User: The target is a rhodanese domain-containing protein: MQIKQITPPEAKAALDADPSAVYLDVRTEMEFAMGHPTGAINVPIASPDSATGGMRLNPDFLAVAQKVLPKDRPIFCGCQVGQRSQMAAQVLVQAGYTNVANVQGGFGGARDTTGWKAAGLPVSSEAGDDVSYAGLRKKAGL

The starting antibody Fv, numbered sequentially along its heavy (HC) and light (LC) chains, is: VH: DVQLKQSGPGLVQPSQSLSITCTVSGFSLTNYAIHWVRQSPGKGLEWLGVISKDGEAKYNAAFISRLTISKDNSKSQVFFKMNSLQANDTGIYYCGRFDERNAYDYWGQGTSVTVSS VL: DIQMTQTTSSLSASLGDRVTISCRASQDIYTLLNWYQQKPDGTVKLLIYYADSLESGVPSRFSGSGSGTDYSLTISNLEQEDIATYFCQQGYSTYGTFGGGTKLEIK

A model of the two together, with the target as the first chain:
Amino acid sequence: MQIKQITPPEAKAALDADPSAVYLDVRTEMEFAMGHPTGAINVPIASPDSATGGMRLNPDFLAVAQKVLPKDRPIFCGCQVGQRSQMAAQVLVQAGYTNVANVQGGFGGARDTTGWKAAGLPVSSEAGDDVSYAGLRKKAGL
Amino acid sequence: DVQLKQSGPGLVQPSQSLSITCTVSGFSLTNYAIHWVRQSPGKGLEWLGVISKDGEAKYNAAFISRLTISKDNSKSQVFFKMNSLQANDTGIYYCGRFDERNAYDYWGQGTSVTVSS
Amino acid sequence: DIQMTQTTSSLSASLGDRVTISCRASQDIYTLLNWYQQKPDGTVKLLIYYADSLESGVPSRFSGSGSGTDYSLTISNLEQEDIATYFCQQGYSTYGTFGGGTKLEIK
Repeated sequence: MQIKQITPPEAKAALDADPSAVYLDVRTEMEFAMGHPTGAINVPIASPDSATGGMRLNPDFLAVAQKVLPKDRPIFCGCQVGQRSQMAAQVLVQAGYTNVANVQGGFGGARDTTGWKAAGLPVSSEAGDDVSYAGLRKKAGL
Repeated sequence: DVQLKQSGPGLVQPSQSLSITCTVSGFSLTNYAIHWVRQSPGKGLEWLGVISKDGEAKYNAAFISRLTISKDNSKSQVFFKMNSLQANDTGIYYCGRFDERNAYDYWGQGTSVTVSS
Repeated sequence: DIQMTQTTSSLSASLGDRVTISCRASQDIYTLLNWYQQKPDGTVKLLIYYADSLESGVPSRFSGSGSGTDYSLTISNLEQEDIATYFCQQGYSTYGTFGGGTKLEIK
């Protein structure tokens, strides 16, 4: 399945144009707390696995996402560089989400793609219950 | 540019030890784990073990009694030593960099090892 | 362990052909499926991650697809340099496991 790709400036424009659209930050809680796109919500797709140097999937990702995100809402998945969010978008599409895009370059940027932060787009460190994983997980009954 | 360069090919007699050095460049061993896999005619590609960014090693249970992986961060080197080689240990041994996608994004060139009977 | 099966061990095709290599997992791996190219000299490169995402620098004639337990790698417009063995690898479990490989030869 081809996941729609969108740049950070395009995602910002789309978020401004449609109040129902959501930036879904799939980075770790620590990354989110250190800075994220203004208005983003945090549902981590995975956490670092120190033994392997890779990632361990968050078993609650889909359960939390399904509780807090309607399936037809425009959802822009973003991570640090755009790779973890590609996987998150694939998981959402397989679960029946119909309007999902991956944010190329993510928050921090990739080799050939300017990230959200370097593009000068709004950044927040807000971590209240409406946006933080802890709060969203609680809403999901977990 | 990211590179992993392995020590050269090995001819090993039965019951002897294999030592391979994987020298990395373009990244720091404090930021990436290095995995070891081998390719053999009987078992294809087989995971052997890993050394984490923090220097902790983990091993495939089948090899834990005879395999040691260590590193020197300042020299950018990872060391692979396997004891008591037998004919079925013949194969190509690789070091590989593992990343957040749970993928091997860069591989060493491989070390051919032949254990003569 | 999650077993990865590539039922075709060897495959012959002509230059310019479209070739599809299959990989099956013993359980759902949720698109966490990577493809590698091993050249005849033994060098290995990552081609595709997350079932369908192309690694930087890989020619666009390579593509991946699949979900659940069934995955495939497609090479369109086959070129001489595509002579290689192709491996799938699942990234779902901690250390991952590999398929047995499919050797591609050009007639």

Expert: Nothing here is measured; all structures and effects on binding are predictions.

User: The first step combines HC H35N, HC N102L and LC Y95E. HC H35 and HC N102 hydrogen-bond to the target backbone at T52 and M55 respectively, while HC H35 and LC Y95 rest against target T52. Where does this variant stand?

Expert: Far behind in predicted binding, so the starting design remains the template, meaning the best so far. No reliable bound arrangement emerges. Losing the backbone bonds may contribute, but no substitution is tested alone.

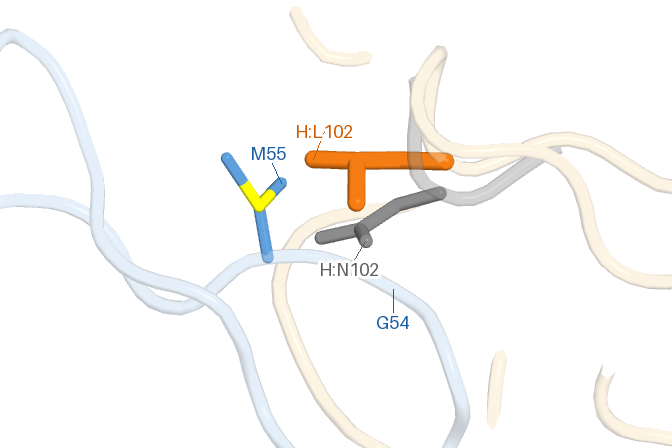
HC N102L, overlaid on the template's pose near target G54 and M55, with the old side chain gray, the new one orange and target residues blue. Only one of the repeated predictions is pictured each time, with dashes for its possible hydrogen bonds; a bond that most other predictions lack is treated as absent in the text.

User: Which way do HC N102F and LC Y95G, at those same contacts with target M55 and T52, shift affinity?

Expert: Sharply downward, by prediction, again without a dependable pose. Phenylalanine's side chain cannot make asparagine's hydrogen bond, and glycine offers no ring for packing; either could matter.

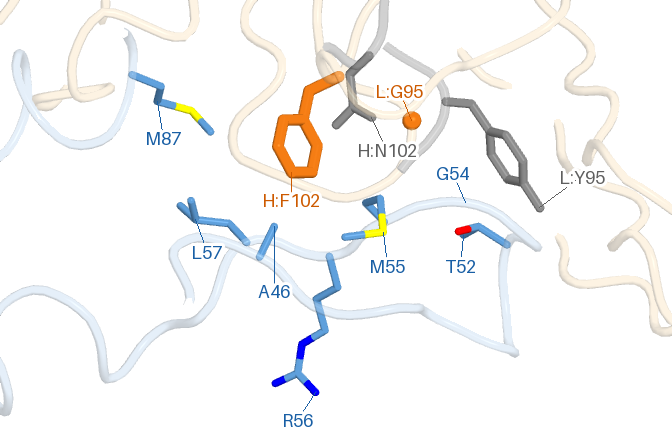
HC N102F and LC Y95G, with target residues including T52 and M55.

User: LC L32 lies against target L57 and M87. Does LC L32R loosen the hold?

Expert: No, the modelled hold is about the same, and the template stays. Arginine keeps only the contact with target M87, perhaps using its hydrocarbon stem as a partial stand-in for leucine.

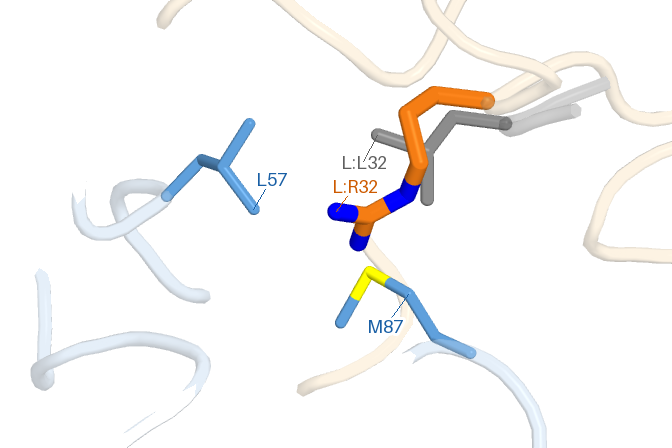
LC L32R beside target L57 and M87.

User: HC F98 contacts target T52 and G54, LC S53 hydrogen-bonds to target Q86, and LC Y92 meets target L57. Do HC F98L, LC S53K and LC Y92F favour or disfavour complex formation?

Expert: Neither, in the prediction, so none is kept. The new residues retain target T52 and L57 but release G54 and Q86. HC E100 loses its salt bridge to target R84, and LC Y50 loses target M87 and Q90. New packing, of HC A33 on target T52 and LC Y30 on target Q94, may compensate.

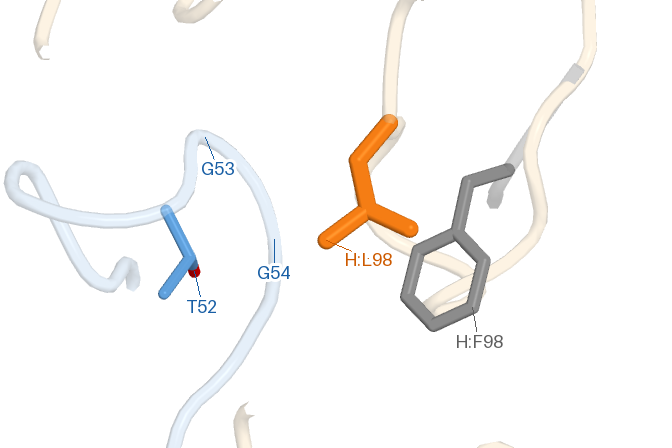
HC F98L beside target T52, G53 and G54.

User: HC S52 only grazes target S50 and A51. How does HC S52Y compare with the template?

Expert: It is predicted to fall far behind, with no credible pose. The ring may be too bulky for this spot beside a target loop.

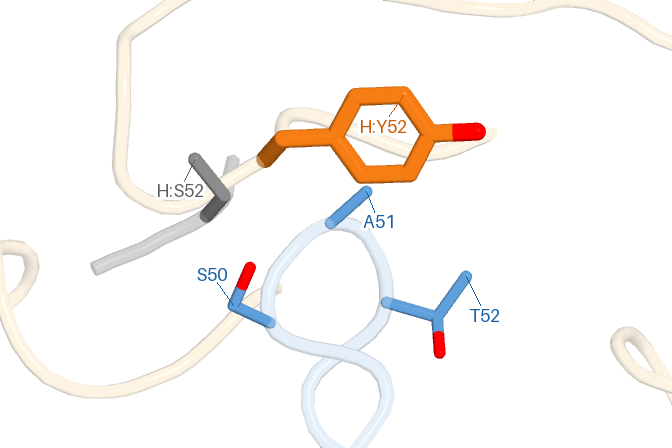
HC S52Y beside target S50, A51 and T52.

User: LC Y30 has no lasting target contact, and LC D52 hydrogen-bonds to target Q90. Which way do LC Y30L and LC D52S move affinity?

Expert: Predicted affinity rises, and this becomes the template. Leucine brushes target L57 and V91, serine brushes target M1 and Q90, and HC K58 now meets target A51. Leucine may suit that nonpolar patch, though such light contacts hardly explain the gain.

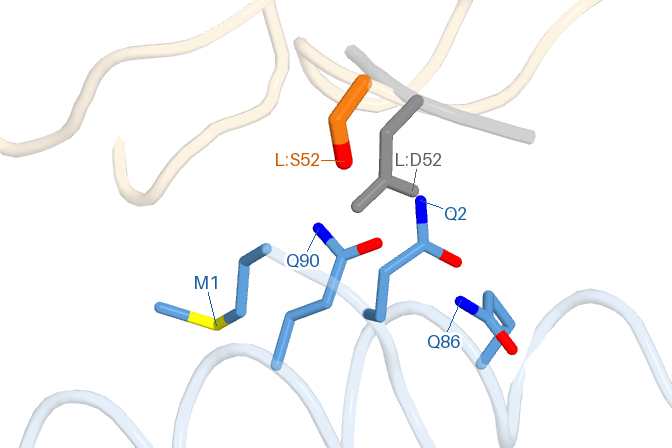
LC D52S near target M1, Q2, Q86 and Q90.

User: HC F98S and HC N102Y replace the ring against target T52 and G54 and the amide bonded to target M55. Is the hold reduced?

Expert: Yes, the expected hold is far weaker, and no trustworthy pose appears. Lost packing, a lost hydrogen bond or crowding by tyrosine could each contribute.

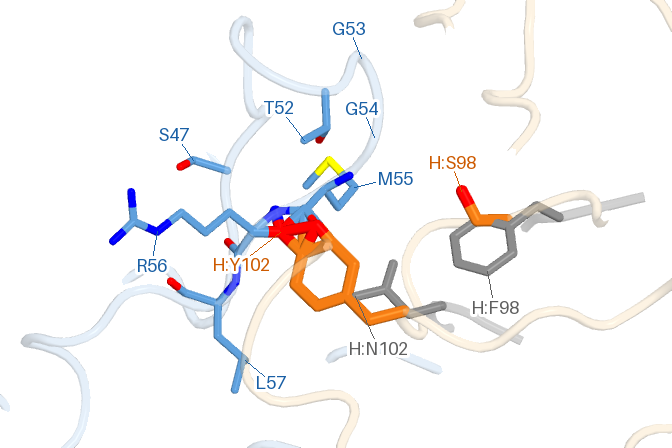
HC N102Y and HC F98S, with target residues including T52, G54 and M55.

User: LC T31 hydrogen-bonds to target Q90, and LC T94 sits against target T52. Do LC T31D and LC T94H favour or disfavour the complex?

Expert: It is computed to be disfavoured. Aspartate bonds to target Q94 instead, and histidine only skims target T52. The threonines may simply fit their partners better.

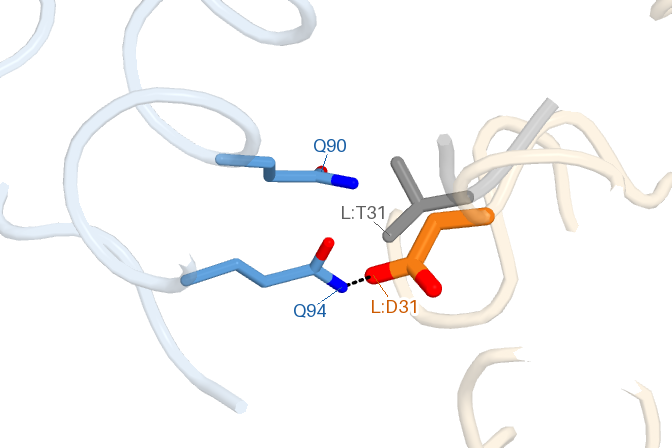
LC T31D near target Q90 and Q94.

User: Where does HC N102Q alone stand, at the backbone bond to target M55?

Expert: Behind the template in predicted binding. Glutamine keeps the bond and adds packing on target M55. Other packing appears at target T52, Q83 and Q90, while HC K58 leaves target A51. The contacts do not explain the decline; the longer side chain may cost more to immobilise.

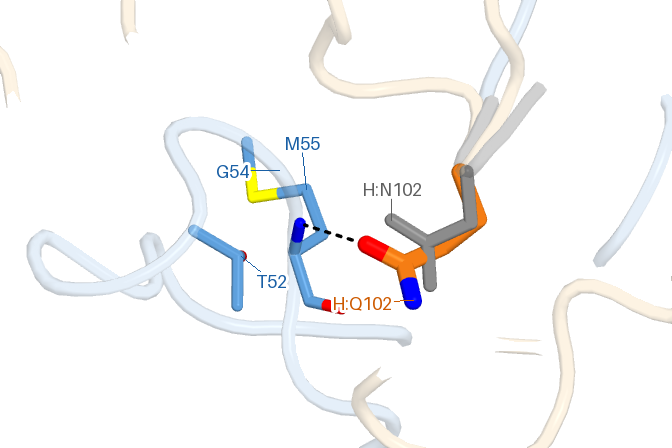
HC N102Q beside target T52, G54 and M55.

User: HC S52 skims target S50 and A51, while LC Y50 contacts target M87 and bonds through its own backbone to target Q90. How do HC S52K and LC Y50W shift affinity?

Expert: Downward, the prediction says. Lysine reaches target A51, and tryptophan adds target M55, Q83 and Q86 to tyrosine's contacts. However, HC K58 loses target A51, and HC E100 loses target M55 and its salt bridge to R84. The larger residues may displace useful contacts.

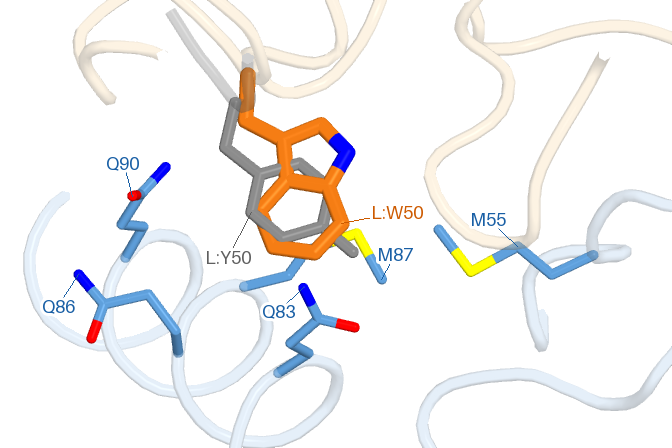
LC Y50W among target M55, Q83, Q86, M87 and Q90.

User: HC D54 has no stable target contact, LC L32 touches target L57 and M87, and LC Y92 touches target L57. Do HC D54E, LC L32V and LC Y92R weaken the hold?

Expert: No, the modelled hold is firmer, and all three enter the template. Glutamate grazes target S50, valine keeps target M87, and arginine lies against target L57. LC Y49 gains packing on target Q83, and LC S52 a hydrogen bond to target Q90. The light chain may settle better, though no single substitution can be credited.

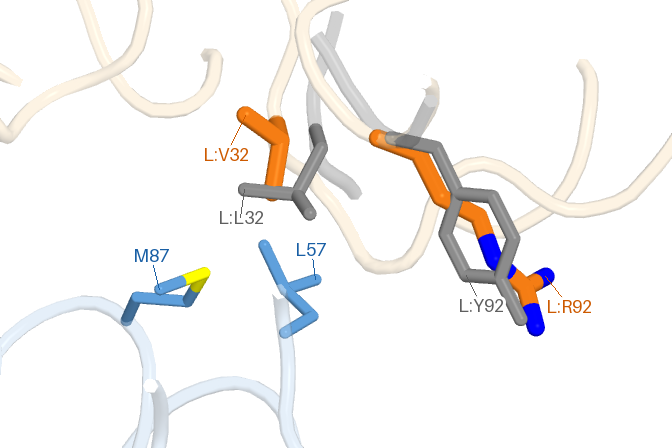
LC L32V and LC Y92R beside target L57 and M87.

User: LC S52L replaces that serine bonded to target Q90. Is complex formation favoured or disfavoured?

Expert: Favoured, by prediction, giving a new template. Leucine nestles against target M1 and Q90, while LC D28 and the LC G68 backbone gain hydrogen bonds to target Q94. Nonpolar packing and these added bonds apparently outweigh serine's bond.

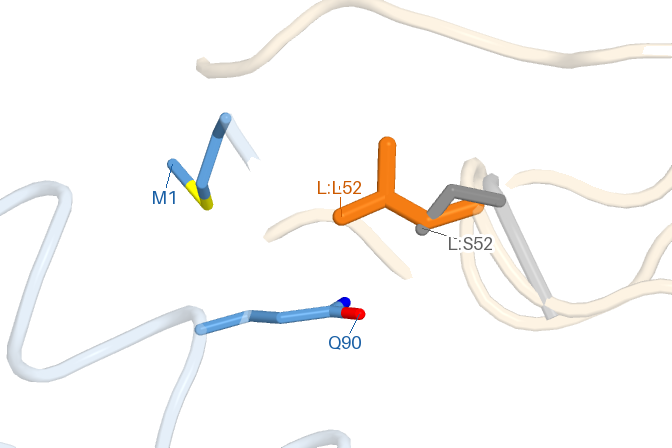
LC S52L beside target M1 and Q90.

User: HC D99 lightly touches target G53 and G54, LC L30 brushes target L57, M87, V91 and Q94, and LC S53 grazes target Q86. Where does a step with HC D99E, LC L30F and LC S53D stand?

Expert: Far behind the template in computed binding. Glutamate and phenylalanine make only faint contacts, aspartate bonds to and rests on target Q86, and LC R92 regains target L57. LC D28 loses its bond to target Q94, but the contacts do not account for so large a drop.

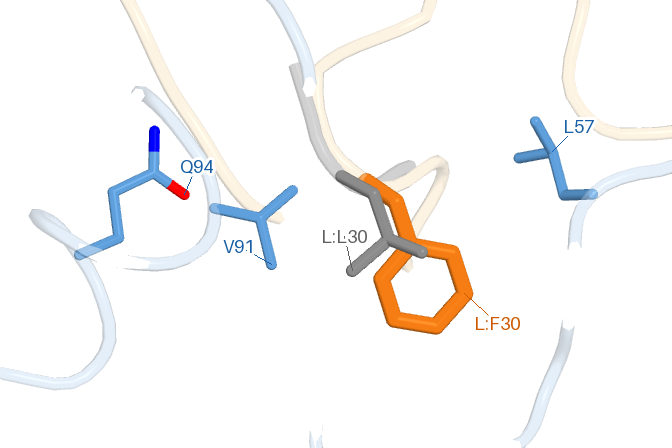
LC L30F near target L57, V91 and Q94.

User: LC Y50 engages target Q83, M87 and Q90, and LC L52 target M1 and Q90. Which way do LC Y50S and LC L52T move affinity?

Expert: Predicted affinity drops steeply. Neither new residue keeps a persistent contact. HC R101 leaves target Q83 and the bonds to target Q94 vanish, although LC R92 meets target L57. The smaller side chains probably remove packing that supports neighbouring contacts.

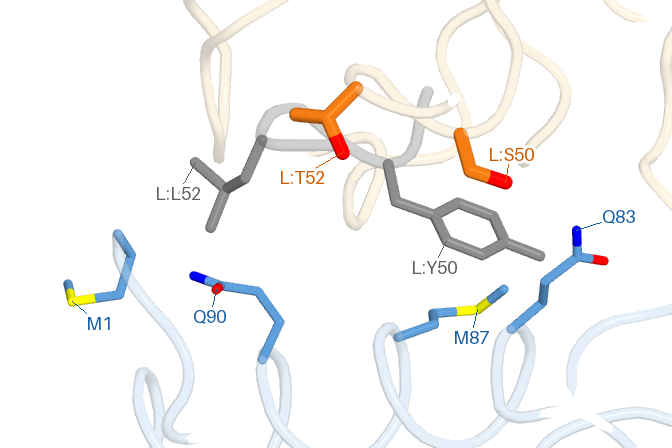
LC Y50S and LC L52T near target M1, Q83, M87 and Q90.

User: Which design is best overall?

Expert: The template carrying HC D54E with LC Y30L, L32V, D52L and Y92R, predicted to bind far better than the start: VH: DVQLKQSGPGLVQPSQSLSITCTVSGFSLTNYAIHWVRQSPGKGLEWLGVISKEGEAKYNAAFISRLTISKDNSKSQVFFKMNSLQANDTGIYYCGRFDERNAYDYWGQGTSVTVSS VL: DIQMTQTTSSLSASLGDRVTISCRASQDILTVLNWYQQKPDGTVKLLIYYALSLESGVPSRFSGSGSGTDYSLTISNLEQEDIATYFCQQGRSTYGTFGGGTKLEIK

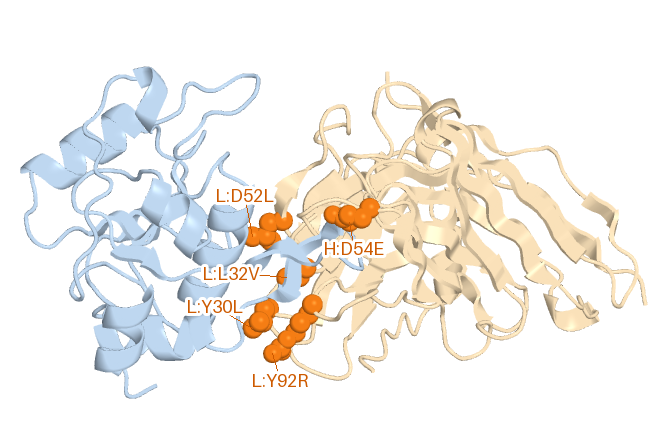
The final complex, with the target pale blue, the binder pale orange and side chains that differ from the start as orange spheres.

User: What does this target want from a binder?

Expert: Along target T52 to M55, the predictions favour backbone hydrogen bonds from HC H35 and the short amide of HC N102, flanked by the rings of HC F98 and LC Y95. Acidic HC E100 pairs with target R84, and HC R101 lies against target Q83.

Around the target's helical M87 and Q90, they favour tyrosine at LC 50, a compact nonpolar residue at LC 32, threonine at LC 31 and leucine at LC 52, the only gain traced to one substitution. LC D28 and the LC G68 backbone bond to target Q94.

They argue against replacing HC N102, adding bulk at HC 52, or shrinking LC 50 and LC 52 together. Extra contacts alone do not ensure better predicted binding.